A methionine on a helix of the acyl carrier protein from an unclassified Spiroplasma lies at the centre of the site considered here, a flexible, nonpolar side chain among acidic and small polar neighbours. The binder is a nanobody. Both the structures and the outcomes are computed rather than measured, so every effect on binding should be read as a prediction.

Target sequence: MNILKELKTLIDTENIRVRVKNITPTTKFAESGIDSLDLVNLAMAIESKHGITIDDATLLSLKEKSVQDFIDVIEKQVAAKNK

Starting nanobody: EVQLVESGGGLVQAGESLRLSCAASGSLYKDYRVGWYRQPPGKQREGVAAIMRSGGTVYAESVKGRFAISKANAKNTVYLQMNSLRPEDTAVYYCKVLQDGKLYWGQGTQVTVSS

Modelled complex:
Amino acid sequence: MNILKELKTLIDTENIRVRVKNITPTTKFAESGIDSLDLVNLAMAIESKHGITIDDATLLSLKEKSVQDFIDVIEKQVAAKNK
Amino acid sequence: EVQLVESGGGLVQAGESLRLSCAASGSLYKDYRVGWYRQPPGKQREGVAAIMRSGGTVYAESVKGRFAISKANAKNTVYLQMNSLRPEDTAVYYCKVLQDGKLYWGQGTQVTVSS
């Protein structure tokens, strides 16, 4: 499972405008041009695809964090679902 | 299943207001996300506004202060109040709902803003 690749694909298919050349795990959302609305839209797609739930407080906290932080949240929820 | 139908679109002049409705034919449970999207002529669909499960709202920068998203759970309806409309707001507007791990899209309603 490659969450980074999924997020990059979703950024393209959701037509999210970014102001960085490459999205990497160390990219901070605040620097990328990905805003809170974009994060909600990405989360909706991820929640549907993986059948997981990301709580709103966690999701909104990501706007001050990195892409890796979002990946970590997703992987934690996928692991919890699979138990 | 949930079926979503948007309404309230039309032709208006710049500076006027419209309120869009997104009515669900099935029951919307209280634990859902909803968003409004728009597709301007010849462009790709873009996000406009969303309501999170907790009820918090988020907006695209281009519409902040002009648009307001809300929902009336008793009416199974989501609204988008659009004030101070501009020609660049011209688009087909869609609602999207995530409920029980499934995404539902409406068919869209046309908004045309003339100068």
């Amino acid at each position: 499972m490659n969450i980074l690749k999924e997020l990059k694909t979703l950024i393209d298919t959701e037509n999210i405008r970014v102001r960085v050349k490459n999205i990497t795990p160390t990219t901070k959302f605040a620097e990328s041009g990905i805003d809170s609305l974009d994060l909600v839209n990405l989360a909706m797609a991820i929640e549907s695809k993986h059948g997981i739930t990301i709580d709103d407080a966690t999701l909104l906290s990501l706007k001050e964090k990195s892409v890796q932080d979002f990946i970590d949240v997703i992987e934690k929820q996928v692991a919890a679902k699979n138990k | 299943e949930v079926q979503l139908v948007e309404s309230g679109g039309g032709l208006v002049q710049a500076g006027e207001s419209l309120r869009l409705s997104c009515a669900a034919s099935g029951s919307l449970y209280k634990d859902y996300r909803v968003g409004w999207y728009r597709q301007p002529p010849g462009k790709q669909r873009e996000g406009v506004a969303a309501i999170m499960r907790s009820g918090g709202t988020v907006y695209a920068e281009s519409v902040k202060g002009r648009f307001a998203i809300s929902k009336a759970n008793a009416k199974n309806t989501v609204y988008l109040q659009m004030n101070s409309l501009r020609p660049e707001d011209t688009a087909v507007y869609y609602c999207k709902v995530l409920q029980d791990g499934k995404l539902y899209w409406g068919q869209g309603t046309q908004v045309t803003v003339s100068s």

Numbering is sequential along each chain and follows no antibody scheme. At the start, the target's Met44 is surrounded by the binder's Arg33 from CDR1 and Lys96, Leu98 and Leu103 from CDR3. Binder Arg33, Arg53 and Lys96 form salt bridges with acidic target residues. CDR2 lies against target Asp56, and the framework residues Tyr37 and Gln44 hydrogen-bond to target Asn41 and Asn15, respectively.

## Design 1: Met52 to Asn

The binder's Met52, in CDR2, rests against target Val40, Asp56 and Leu60. With Asn in its place, predicted affinity is higher than for the starting nanobody, and this design becomes the running best.

Asn52 touches only Asp56. A short polar amide may suit the surroundings of that carboxylate better than a long nonpolar chain, although no new hydrogen bond appears.

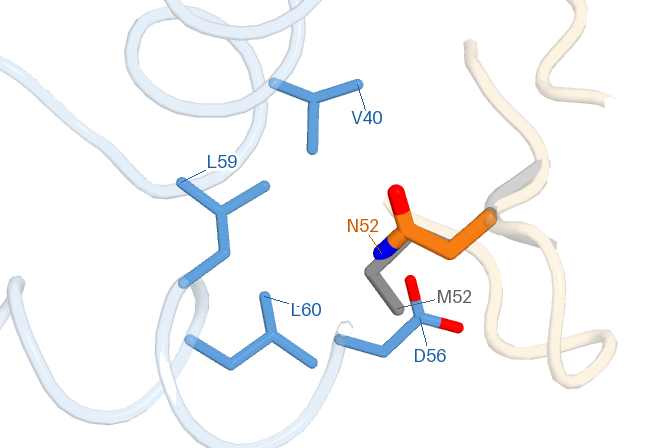
Binder Met52 (gray) to Asn (orange), with target Val40, Asp56, Leu59 and Leu60 in blue. Each close-up shows one of several predicted models, with close polar atoms joined by dashes; the text follows the consensus of the predictions, so the two can differ.

## Design 2: Leu98 to Tyr

Tyr replaces Leu98 of CDR3, which lies against target Met44, Glu47 and Ser48. The modelled interface deteriorates, so Leu stays.

The ring still meets Met44 and Ser48, but it trades Glu47 for target Ala45. A long, rigid side chain probably cannot settle against this helix as leucine does.

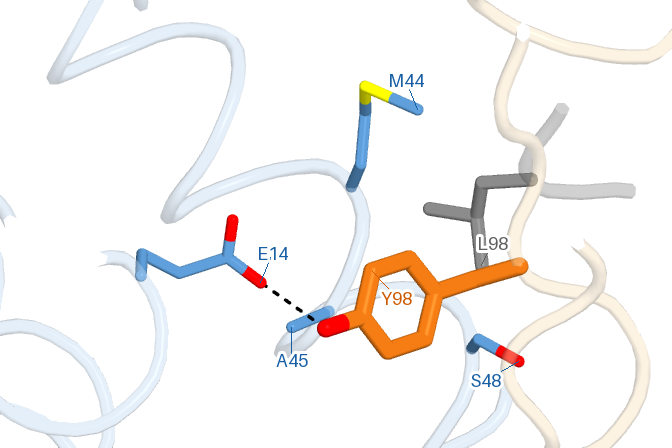
Leu98 to Tyr, with the previous binder superimposed on the new pose, beside target Glu14, Met44, Ala45 and Ser48.

## Design 3: Arg33 to Ile

Arg33 in CDR1 touches target Met44, forms salt bridges with Glu47 and Asp56, and hydrogen-bonds to the backbone of Ile54. Changing it to Ile leaves predicted affinity about the same, and the running best keeps Arg.

Ile33 retains only the Met44 contact. The lost polar bonds may bring little net benefit, since charged groups must give up water to form them.

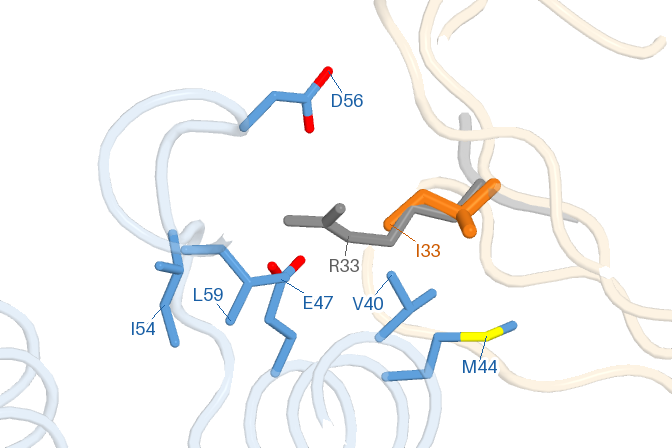
Arg33 to Ile, shown with target Met44, Glu47, Ile54 and Asp56.

## Design 4: Gly101 to Tyr

In the running best, Gly101 of CDR3 only grazes target Ser48. When it becomes Tyr, the modelled interface improves, and the mutation is carried forward alongside Asn52.

Tyr101 makes a backbone hydrogen bond to Ser48, as Gly did in the starting model, and lies against Gly51 and Ile52 in a target loop. The gain probably comes from covering surface that glycine cannot reach, perhaps helped by a less flexible backbone.

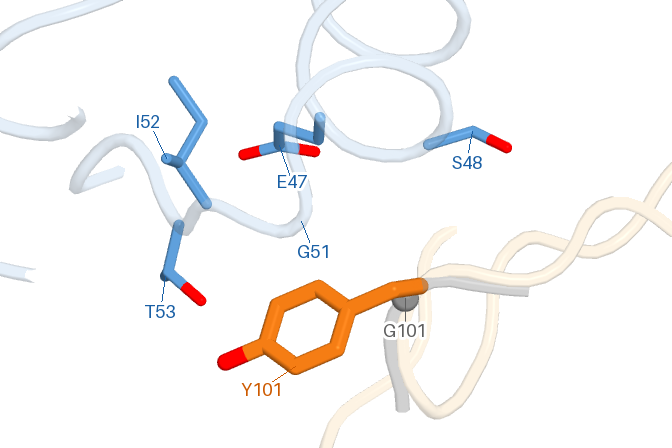
Gly101 to Tyr beside target Ser48, Gly51, Ile52 and Thr53.

## Design 5: Arg33 to Ile alongside Tyr101

Ile again replaces Arg33, now in a binder carrying Tyr101, where the arginine still engages target Met44, Glu47, Ile54 and Asp56. Predicted affinity is essentially unchanged, and Arg remains.

Ile33 touches Met44 alone, while binder Ala50 comes into contact with target Val40. The repeated result suggests that a compact nonpolar side chain can stand in for the arginine's polar network.

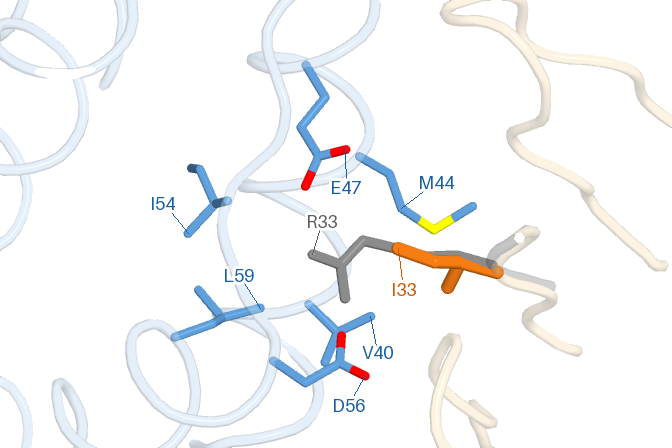
Arg33 to Ile near target Val40, Met44, Glu47 and Asp56.

## Design 6: Ser54 to Thr

Ser54 of CDR2 hydrogen-bonds to target Asp56 through both its backbone and its side chain. With Thr here, the modelled interface holds steady, and the mutation is not kept.

Thr54 preserves these bonds and adds some packing against Asp56. The hydroxyl common to both residues probably does the useful side-chain work, leaving little for the extra methyl group.

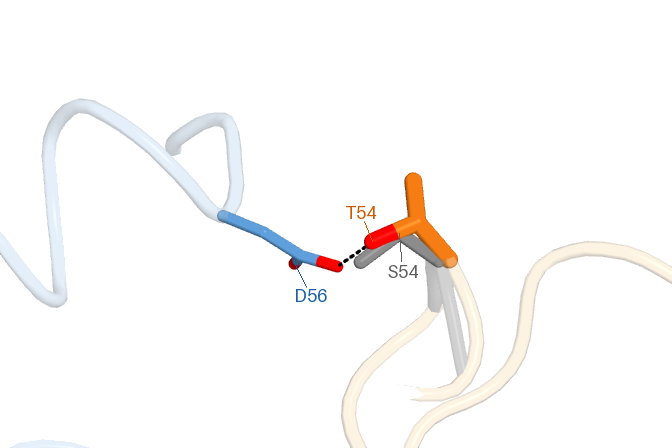
Ser54 to Thr next to target Asp56.

## Design 7: Gly56 to Val

The binder's Gly56, in CDR2, has no lasting contact with the target. Substituting Val makes no appreciable difference to predicted affinity, so the running best stands.

Val56 reaches target Leu60, and binder Ala50 again meets target Val40. These small nonpolar contacts may be too exposed to matter, or their benefit may be offset by placing a branched residue in a glycine position.

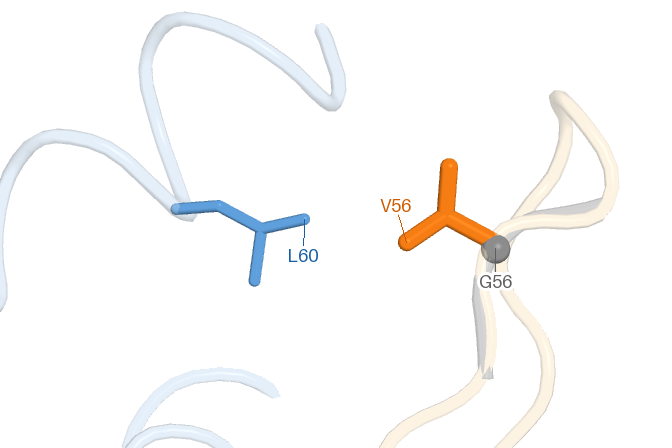
Gly56 to Val with target Leu60.

## Design 8: Leu98 to Ile

Leu98, the CDR3 residue against target Met44, Glu47 and Ser48, is exchanged for its isomer Ile. The modelled interface neither improves nor deteriorates, and Leu is retained.

Ile98 touches the same residues, and the contact between binder Ala50 and target Val40 reappears. Set beside the Tyr result, this suggests that size and aliphatic character matter more than where the chain branches.

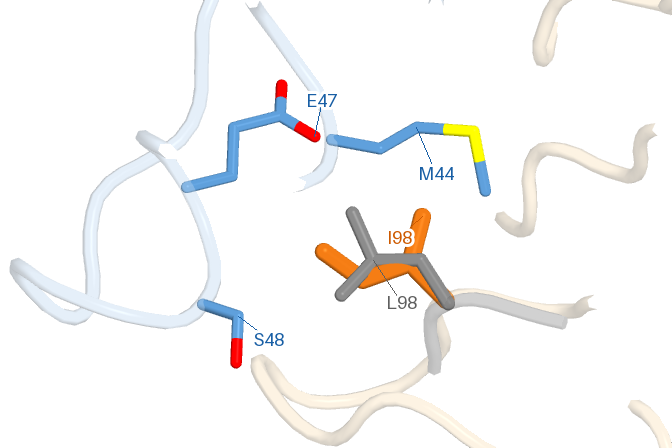
Leu98 to Ile beside target Met44, Glu47 and Ser48.

## Design 9: Leu103 to Ser

Leu103 in CDR3 leans on target Met44 and Ser48. When it is shortened to Ser, predicted affinity is lower, and the mutation is dropped.

Ser103 hydrogen-bonds to Ser48 but no longer reaches Met44, and binder Gln44 loses its bond to target Asn15. The new hydrogen bond apparently fails to repay the loss of nonpolar cover over the methionine.

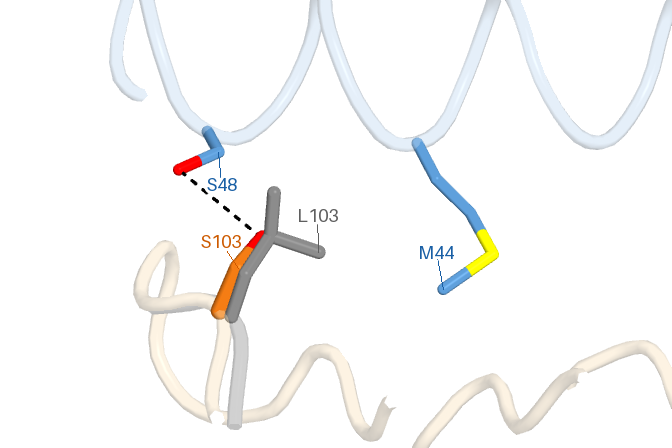
Leu103 to Ser with target Met44 and Ser48.

## Design 10: Tyr101 to His

His replaces Tyr101 of CDR3, which bonds through its backbone to target Ser48 and covers Gly51 and Ile52. Predicted affinity stays level, and Tyr keeps its place.

His101 holds those contacts and adds hydrogen bonds to target Thr53 and the backbone of Ile52. A ring against the loop seems to be the useful feature, while the added bonds may merely replace bonds to water.

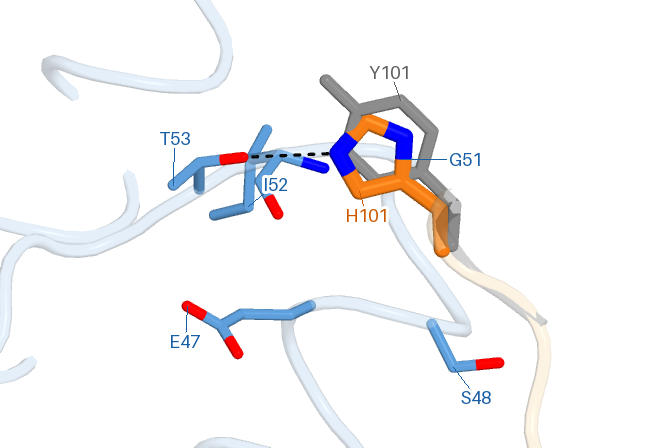
Tyr101 to His near target Ser48, Gly51, Ile52 and Thr53.

## Design 11: Leu103 to Phe

Here Phe takes the place of CDR3's Leu103, against target Met44 and Ser48. The modelled interface deteriorates, leaving the running best as it was.

Phe103 keeps both partners and also reaches target Ala45, but binder Lys96 loses its contact with Met44. The ring probably disturbs the neighbouring side chains around the methionine, so a wider reach need not mean a better fit.

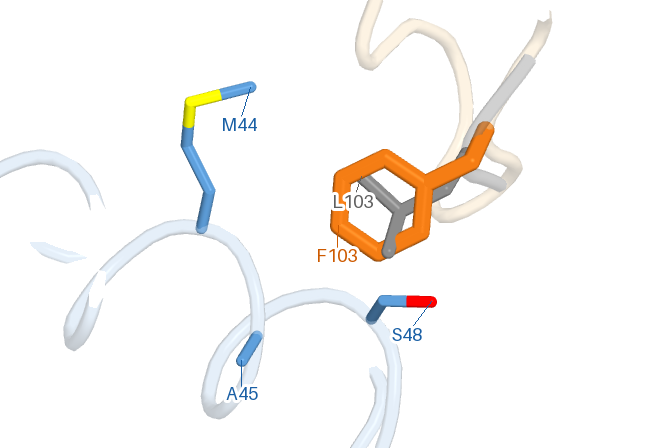
Leu103 to Phe beside target Met44, Ala45 and Ser48.

## Design 12: Leu98 to Trp

Trp is introduced at CDR3 position 98, where Leu contacts target Met44, Glu47 and Ser48. Predicted affinity is far lower, and the design is set aside.

Trp98 touches Met44 and Glu47 and hydrogen-bonds to the Met44 backbone, but it loses Ser48. Binder Leu103 also parts from both Met44 and Ser48. The bulky indole appears to prise its neighbour off the helix, consistent with a size limit that Ile meets and Tyr exceeds.

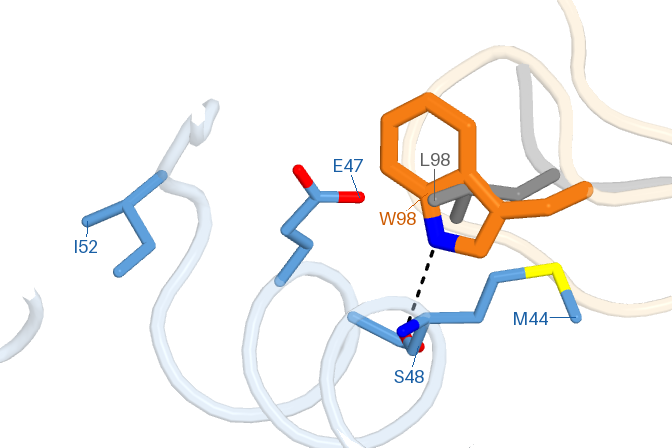
Leu98 to Trp with target Met44, Glu47, Ser48 and Ile52.

## Design 13: Arg33 to Tyr

Arg33 of CDR1, with its contact to target Met44 and polar bonds to Glu47, Ile54 and Asp56, now becomes Tyr. The modelled interface deteriorates sharply, so Arg stays.

Tyr33 touches Met44 and hydrogen-bonds to Asp56. Lost salt bridges alone cannot explain the result, because Ile gives them up without penalty. More likely, a rigid ring fits poorly in a space that accepts flexible Arg or compact Ile.

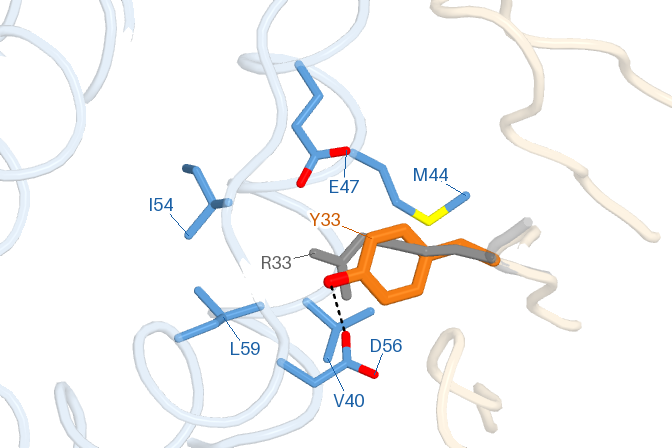
Arg33 to Tyr among target Met44, Glu47, Ile54 and Asp56.

## Design 14: Tyr101 to Trp

Tyr101, which joins CDR3 to target Ser48, Gly51 and Ile52, is enlarged to Trp. Predicted affinity is comparable to that of the running best, which keeps Tyr.

Like His, Trp preserves the existing contacts and adds hydrogen bonds to target Thr53 and the Ile52 backbone. Rings of quite different sizes fare alike, which suggests that this edge of the interface is open.

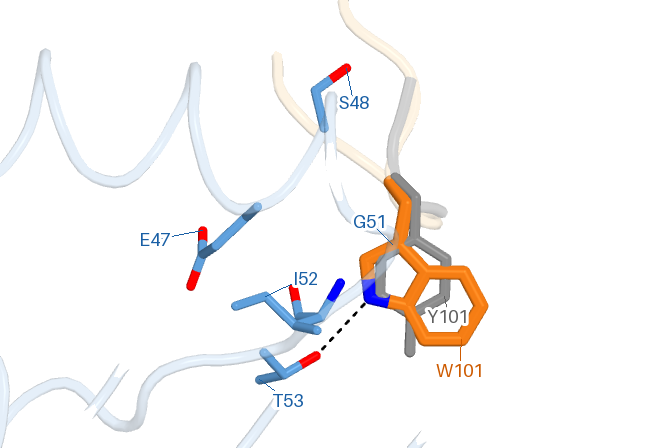
Tyr101 to Trp beside target Ser48, Gly51, Ile52 and Thr53.

## Design 15: Val58 to Tyr

Val58 in CDR2 sits against target Ser36 and Leu37. With Tyr substituted, the modelled interface is about as good as before, and Val is retained.

Tyr58 extends the contact to target Val40 and Leu60. Elsewhere, binder Tyr37 gains a hydrogen bond to target Glu14, while binder Gln44 loses its bond to target Asn15. There seems to be room for the ring, but the gains and losses may cancel.

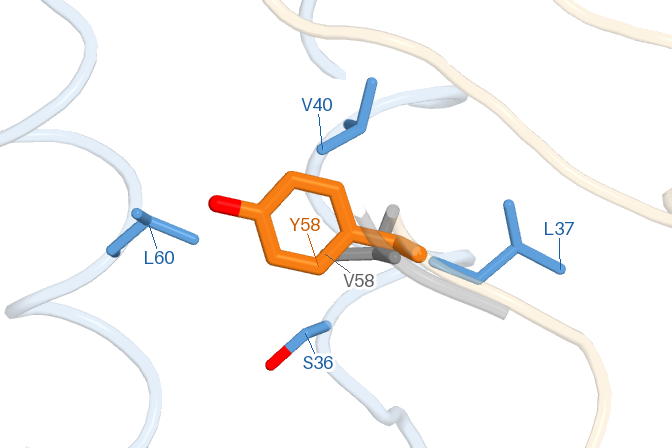
Val58 to Tyr with target Ser36, Leu37, Val40 and Leu60.

## Design 16: Leu103 to Trp

Leu103, the CDR3 neighbour of target Met44 and Ser48, is changed to Trp. The result is a much lower predicted affinity, and the mutation is discarded.

Trp103 loses Met44 and only brushes Ser48, probably because it is too large for the space that leucine fills. Together, Ser, Phe and Trp point to a need for a nonpolar side chain of intermediate size.

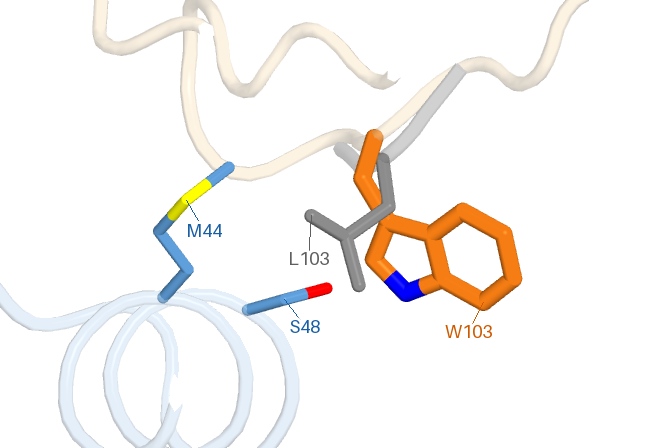
Leu103 to Trp near target Met44 and Ser48.

## Design 17: Leu28 to Ser

Leu28 of CDR1 makes no persistent contact with the target. Its mutation to Ser leaves predicted affinity much as it was and is not carried forward.

Ser28 also stays clear of the target, which probably explains the tolerance. Binder Ala50 once more touches target Val40.

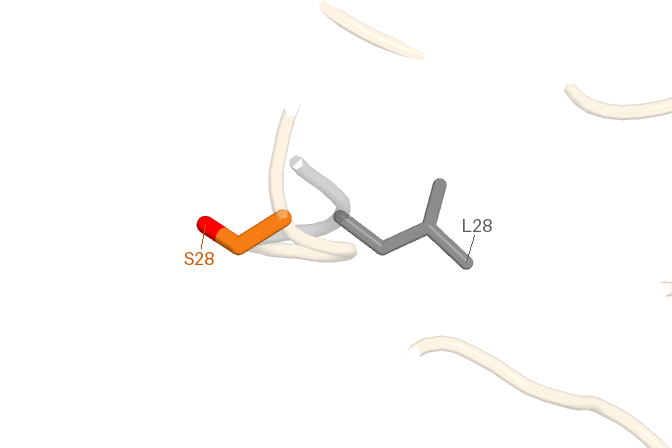
Leu28 to Ser, with no target residue near enough to show.

## Design 18: Tyr29 to Leu

Leu replaces Tyr29, another CDR1 residue without a stable target contact. The modelled interface improves, and this design becomes the running best.

Leu29 does not engage the target either. Binder Ala50 meets target Val40, but it also does so in several designs with unchanged predicted affinity, so the contacts do not explain the gain. An indirect effect on the shape of CDR1 is one possibility.

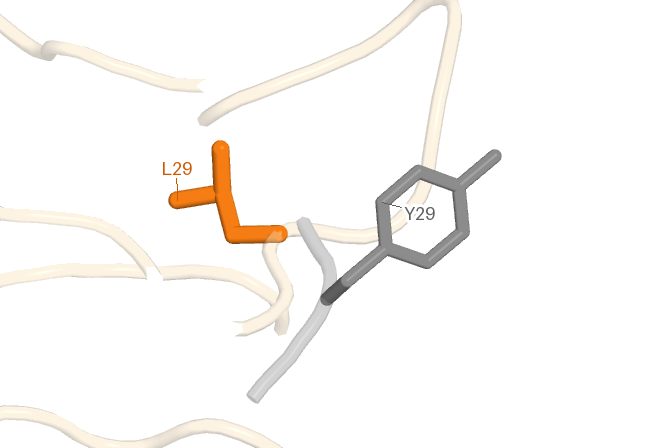
Tyr29 to Leu, with no target residue close enough to appear.

## The resulting nanobody

The best design overall combines Met52 to Asn, Gly101 to Tyr and Tyr29 to Leu. Its predicted affinity is far higher than that of the starting nanobody, and its interface is modelled with confidence.

Final sequence: EVQLVESGGGLVQAGESLRLSCAASGSLLKDYRVGWYRQPPGKQREGVAAINRSGGTVYAESVKGRFAISKANAKNTVYLQMNSLRPEDTAVYYCKVLQDYKLYWGQGTQVTVSS

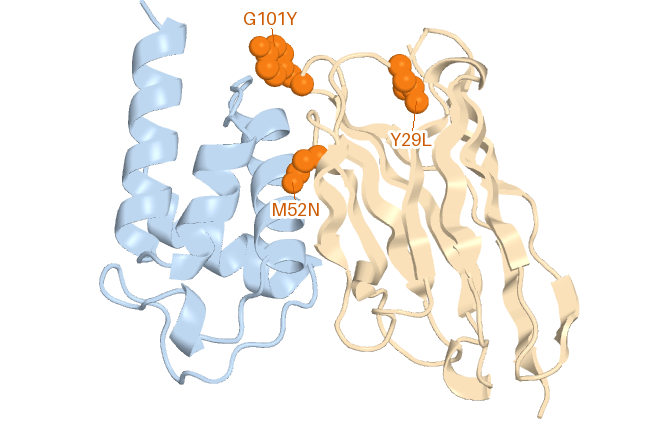
The whole final complex, with the target pale blue, the binder pale orange and the side chains of Leu29, Asn52 and Tyr101 as orange spheres.

## What this target wants from a binder

The predictions favor a close aliphatic fit around target Met44, supplied by Leu or Ile at binder position 98 and Leu at 103, with Lys96 alongside pairing with target Glu14. Binder position 33 accepts Arg or Ile, so its fit seems to matter more than its charge.

Around this core, the models favor an aromatic ring at binder position 101, whether Tyr, His or Trp, to cover target Gly51 and Ile52. Small polar residues suit the approach to target Asp56, with Asn at binder position 52 and Ser or Thr at 54. Away from the interface, Leu is preferred to Tyr at 29, for reasons that remain unclear.

Further hydrogen bonds or packing at the rim bring little predicted benefit. The changes to avoid are those that appear to uncover or crowd the target's methionine: a small polar residue at binder position 103, or a bulky aromatic ring at 33, 98 or 103.